# Shaping a minibinder against a YdhG-like protein

The target is a YdhG-like domain-containing protein from Flavobacteriia.

Target sequence: MGELNVTTSPEFEAKILSYPDFVGEQMKFLRELIIEVAKETPEVTNLEQVLKWGEPSFLNKNGSTLRMDWKEKTPTQYQMYFKCTSRLIETFKLVFGDLFKYEKNRAIIFQLDQEIPVTELKKCIRATLMYHKVKNDLTLEI

Starting minibinder: MDYAAMTSDELERRADELIALMVLNGDGPEYDAQLKEIWRASSDPEIRSKVWEALRDDEPEFFQQ

All structures and binding effects here are computed, and would take experiments to confirm.

## Around the target's Cys84 and Trp53

The first mutant gives the binder glutamine in place of Ile19, arginine in place of Glu46 and phenylalanine in place of Trp52, and is predicted to reduce affinity. Originally, Ile19 grazes target Cys84 and Thr85, Trp52 rests against target Trp53, and Glu46 has no lasting partner. The mutant cannot be placed reliably, so the cause is unclear, and the start remains the running best.

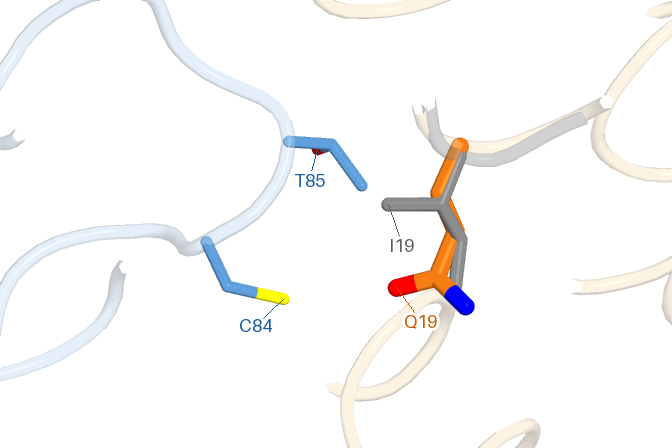
Glutamine (orange) in place of Ile19 (gray), overlaid on the earlier pose beside target Cys84 and Thr85 (blue). Dashes in these pictures mark polar contacts in a single prediction; a bond that most other predictions lack is treated as absent in the text.

Glutamine in place of Ile19, methionine in place of Ala54 and lysine in place of Gln64: predicted binding improves greatly. Gln19 hydrogen-bonds to the backbone of target Cys84, which isoleucine's side chain cannot do. Met54 settles against target Cys84 and Thr85, which alanine hardly reached. Lys64 finds a new contact with target Trp53, and binder Arg56 gains a backbone hydrogen bond to that tryptophan. The credit cannot be divided, and all three swaps enter the running best.

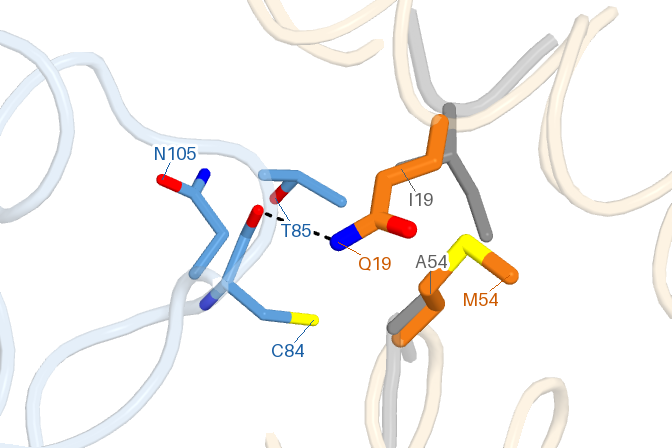
Methionine in place of Ala54 and glutamine in place of Ile19, with target Cys84, Thr85 and Asn105.

In predicted binding, phenylalanine in place of Gln19, glycine in place of Glu53, lysine in place of Arg56 and serine in place of Asp57 are a long step backward. No dependable pose emerges, but the swaps remove Gln19's amide and alter three salt-bridging residues: Glu53 pairs with target Arg106, Arg56 with target Glu55, and Asp57 with target Arg67.

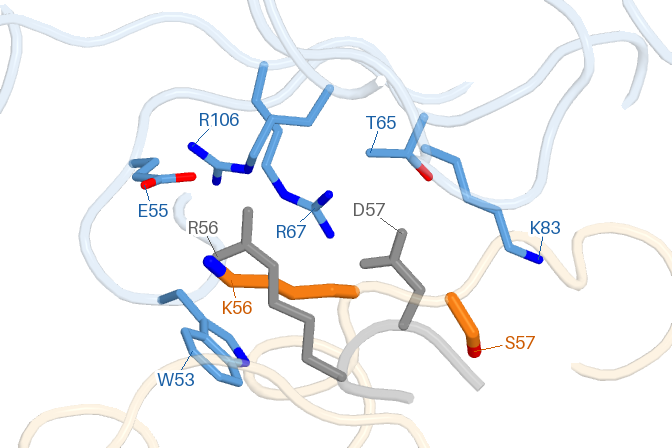
Lysine in place of Arg56 and serine in place of Asp57, near target Trp53, Glu55 and Arg67.

Here's what isoleucine in place of Val51, tyrosine in place of Trp52, alanine in place of Met54 and glutamine in place of Lys64 do: they sharply lower predicted affinity. The pose is uncertain, though undoing the packing of binder Met54 and Lys64 plausibly contributes.

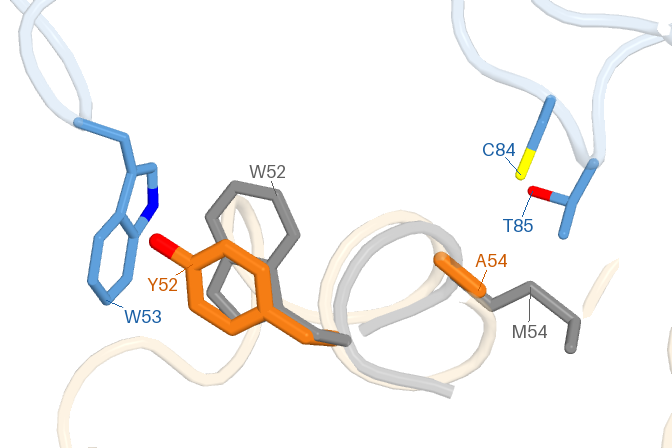
Alanine in place of Met54 and tyrosine in place of Trp52, overlaid on the earlier pose with target Trp53, Cys84 and Thr85.

## The charged surface and its neighboring loops

Glutamate in place of Asp57 is modelled as an affinity-reducing change. The longer acid keeps the salt bridge to target Arg67 and adds packing and a hydrogen bond with target Thr65, while binder Glu53 also reaches Arg67. Binder Arg56, however, loses its backbone hydrogen bond. With gains beside that loss, the contacts do not clearly explain the result.

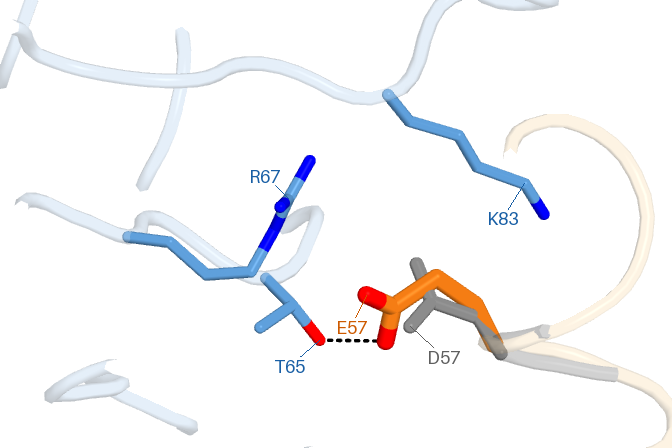
Glutamate in place of Asp57, with target Thr65, Arg67 and Lys83.

Asparagine in place of Val23, phenylalanine in place of Trp52 and histidine in place of Asp58: computed binding deteriorates. Asn23 hydrogen-bonds to target Asn105 and the backbone from Cys84 to Ser86, but gives up valine's packing against Ser86 and Arg87. Phe52 still meets target Trp53, while His58 trades a salt bridge with target Lys83 for a hydrogen bond. The new polar contacts may not repay the lost packing and charge pairing.

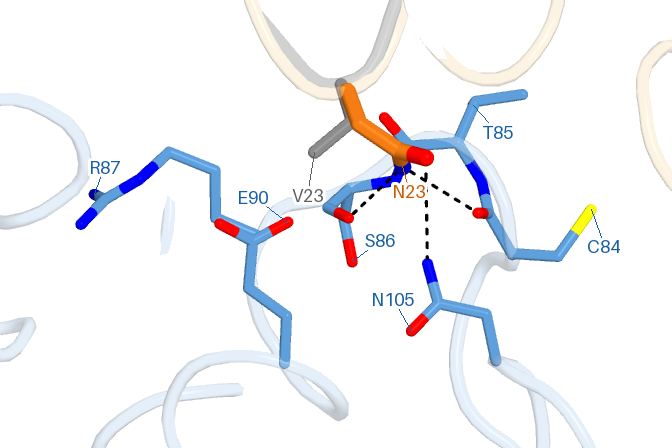
Asparagine in place of Val23, with target Cys84 through Arg87 and Asn105.

Leucine in place of Val23, glutamate in place of Asp27, leucine in place of Met54 and glutamate in place of Arg56 are a major setback for predicted binding. There is no trustworthy pose to inspect. An acid at binder position 56 could repel target Glu55, and lengthening Asp27 could upset its salt bridge to target Lys83 and hydrogen bond to Thr85.

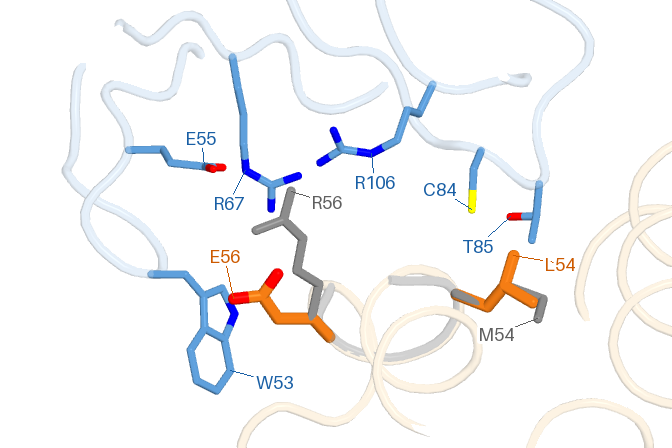
Glutamate in place of Arg56 and leucine in place of Met54, overlaid on the earlier pose with target Trp53, Glu55, Cys84 and Thr85.

With serine in place of Asp27, tyrosine in place of Met54, glutamate in place of Asp57 and methionine in place of Lys64, expected affinity falls steeply. The new contacts are unresolved, but serine has no charge to offer target Lys83, and a rigid tyrosine ring may fit poorly where flexible methionine sat.

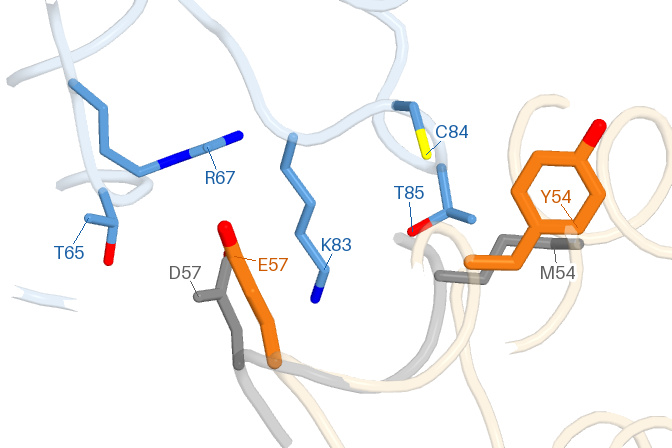
Glutamate in place of Asp57 and tyrosine in place of Met54, with target Arg67, Lys83, Cys84 and Thr85.

The mutant with aspartate in place of Glu46, tyrosine in place of Arg56, phenylalanine in place of Asp57 and glycine in place of Lys64 is predicted to be strongly affinity-reducing. Its placement is doubtful. Neutral rings cannot replace the salt bridges to target Glu55 and Arg67, and glycine leaves no side chain to lean on target Trp53.

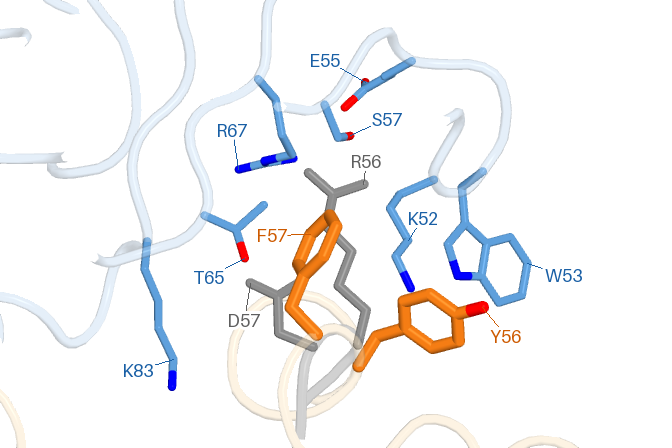
Tyrosine in place of Arg56 and phenylalanine in place of Asp57, with target Trp53, Glu55 and Arg67.

Histidine in place of Asp27, arginine in place of Glu53, valine in place of Arg56 and arginine in place of Asp58: modelled binding deteriorates badly, leaving no convincing pose. Acids that paired with target Arg106 and Lys83 become positive residues, so repulsion is a likely contributor.

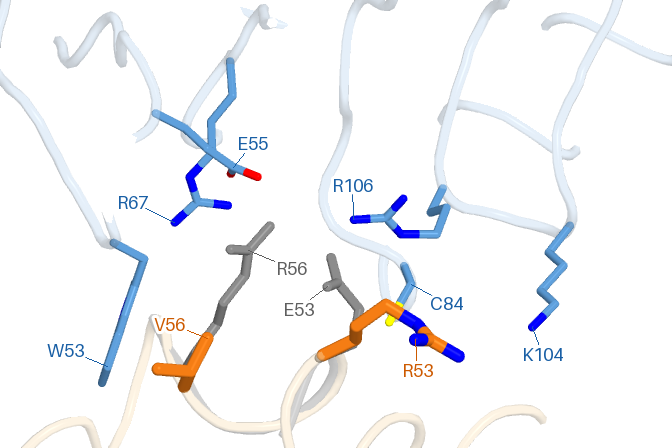
Valine in place of Arg56 and arginine in place of Glu53, overlaid on the earlier pose with target Glu55, Arg67 and Arg106.

For predicted binding, proline in place of Val23, alanine in place of Met54 and glycine in place of Arg56 are a large step backward. The complex is uncertain, but the swaps trim side chains that pack against target Thr85 and Trp53, and proline and glycine may also unsettle the binder's first and third helices.

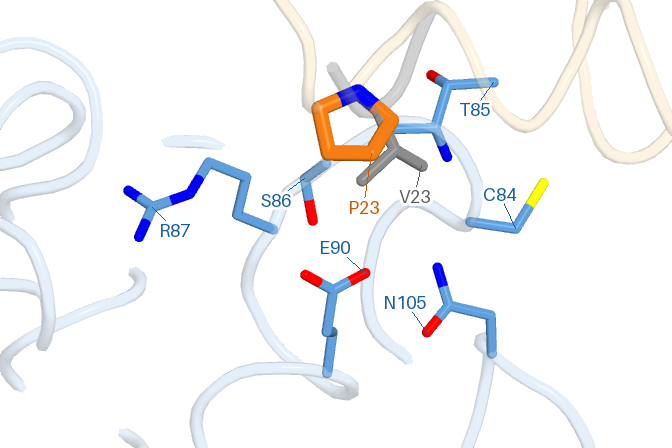
Proline in place of Val23, overlaid on the earlier pose with target Cys84 through Arg87.

Here's what isoleucine in place of Arg56, glutamate in place of Asp57 and methionine in place of Pro60 do: they greatly lower computed affinity. Without a reliable pose, one suspect is the loss of binder Arg56, whose long chain lies against target Trp53 and Arg67 while its charged tip pairs with Glu55. Isoleucine has neither that reach nor that charge.

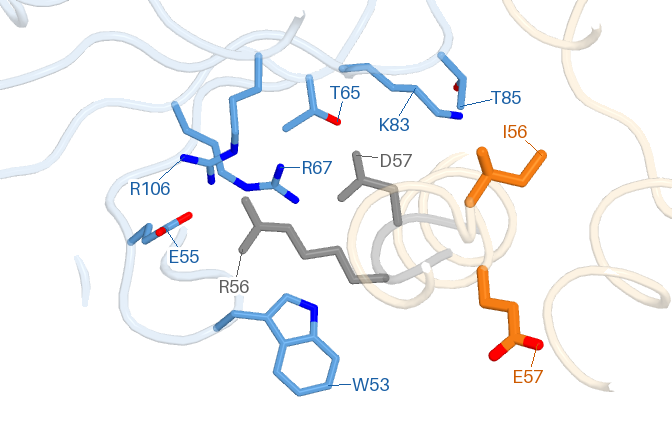
Isoleucine in place of Arg56 and glutamate in place of Asp57, overlaid on the earlier pose with target Trp53, Glu55 and Arg67.

Threonine in place of Glu46, glutamine in place of Asp57 and tryptophan in place of Lys64 make a change predicted to cut affinity severely. The binding geometry is unclear. Glutamine lacks the charge that pairs with target Arg67, and the bulky Trp64 might crowd target Trp53.

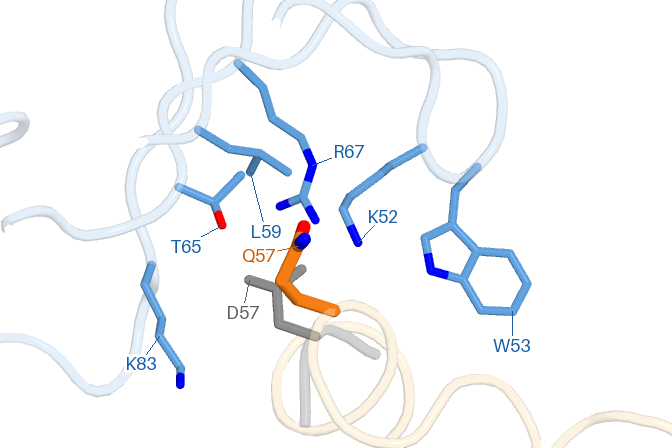
Glutamine in place of Asp57, overlaid on the earlier pose with target Thr65, Arg67 and Lys83.

## The target's Lys52 and Trp53

Phenylalanine in place of Trp52, this time alone: predicted binding improves over the running best. The smaller ring still packs against target Trp53. Binder Glu53 gains a salt bridge to target Arg67 and leaves Cys84, while binder Asp57 loses its bridge and Arg56 its backbone hydrogen bond. Phenylalanine may simply fit better, though these contacts do not settle it. The swap is kept, and its earlier appearances show how companion swaps can mask a useful one.

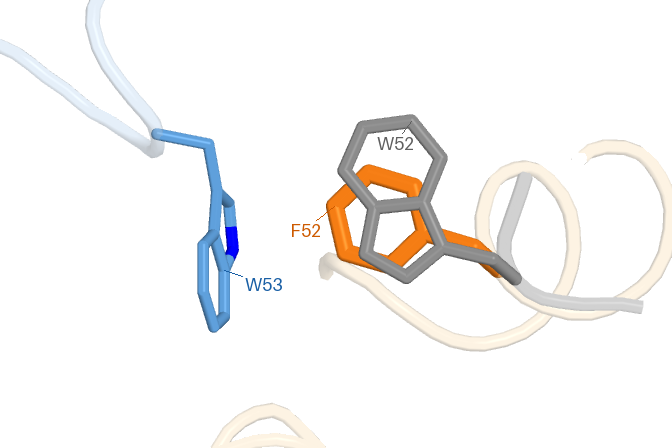
Phenylalanine in place of Trp52, beside target Trp53.

In computed binding, aspartate in place of Ser8, isoleucine in place of Asp32, valine in place of Ile47 and glutamate in place of Pro60 are an improvement. Where proline only brushed target Trp53, Glu60 packs against it and forms a salt bridge with target Lys52. Binder Glu53 returns to target Cys84, Arg56 recovers its backbone hydrogen bond, and Asp57 meets target Thr65. Glu60 is the likeliest contributor, since the other three make no stable target contact, but it is never tested alone. All four carry forward.

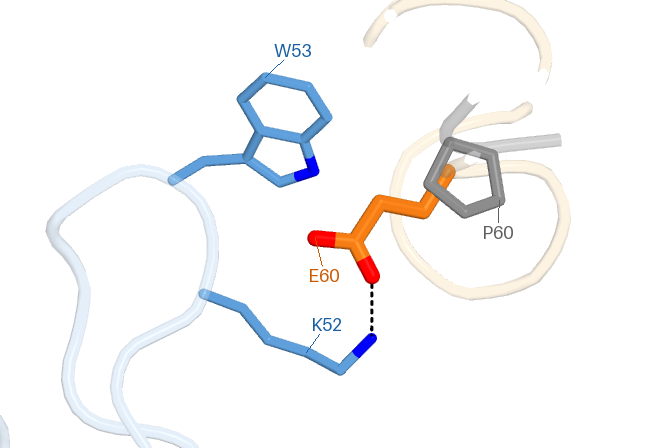
Glutamate in place of Pro60, with target Lys52 and Trp53.

## From the target's Thr85 to Arg106

Here's what isoleucine in place of Val23, valine in place of Phe52 and alanine in place of Glu53 do: they lower predicted affinity by a wide margin. Ile23 loses valine's packing against target Ser86 and its backbone hydrogen bond with Thr85. Val52 still touches target Trp53, but binder Glu60 no longer packs there. Ala53 forfeits salt bridges to both target Arg67 and Arg106, probably a substantial part of the cost.

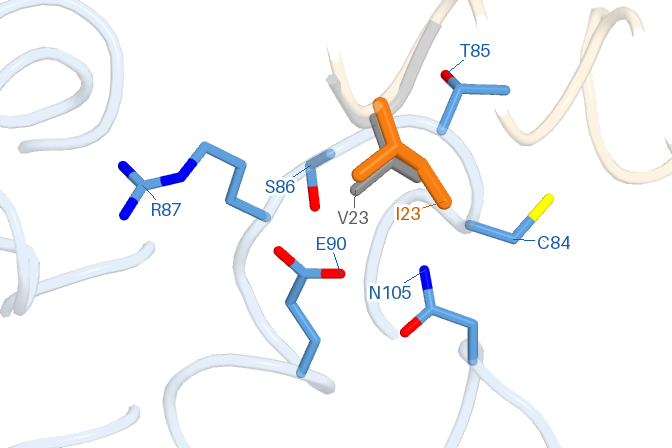
Isoleucine in place of Val23, with target Thr85, Ser86 and Arg87.

Tryptophan in place of Glu53 is expected to be affinity-reducing. The ring packs against target Tyr81 and Arg106, and binder Asp57 shifts from target Thr65 to Lys83. Both of glutamate's salt bridges disappear, suggesting that charge is worth more than bulk here.

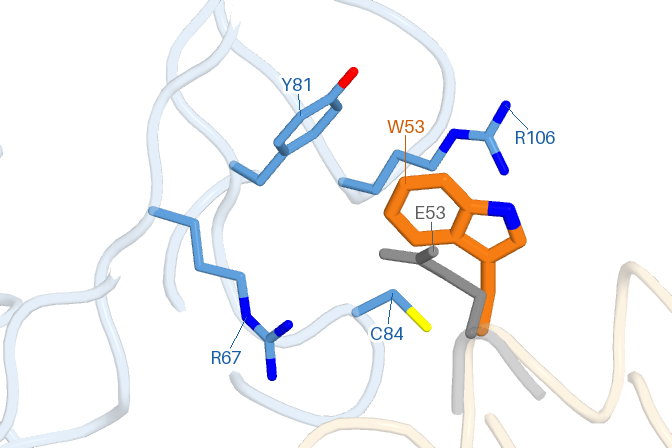
Tryptophan in place of binder Glu53, with target Arg67, Tyr81, Cys84 and Arg106.

## The whole interface

The best design differs from the start by carrying Asp8, Gln19, Ile32, Val47, Phe52, Met54, Glu60 and Lys64. It is predicted to bind far better, with a confidently modelled interface.

Final sequence: MDYAAMTDDELERRADELQALMVLNGDGPEYIAQLKEIWRASSDPEVRSKVFEMLRDDEEEFFKQ

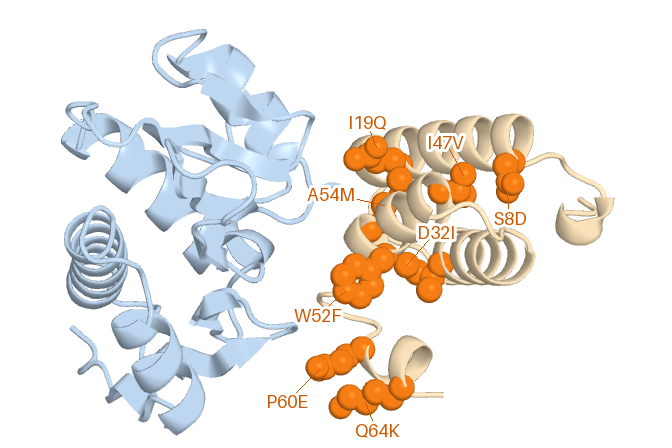
The final complex, with the target pale blue, the binder pale orange and side chains that differ from the start as orange spheres.

Along the target's Cys84 to Arg87 stretch, the predictions favor a binder with nonpolar packing from Met22, Val23 and Met54, plus an amide at Gln19 to bond with the backbone. Around target Trp53, they favor phenylalanine over tryptophan at binder position 52, alongside Phe63 and the long Arg56, which also pairs with target Glu55. Binder Lys64 is retained but is not among the final contacts.

The target's positive residues call for acids on the binder: Asp27 and Asp58 for Lys83, Glu53 for Arg67 and Arg106, the short Asp57 for Arg67, and Glu60 for Lys52. Single swaps argue against glutamate at binder position 57 and tryptophan at 53. Combined swaps suggest, less directly, avoiding neutralizing or reversing these acids, or replacing Val23, Met54 or Arg56.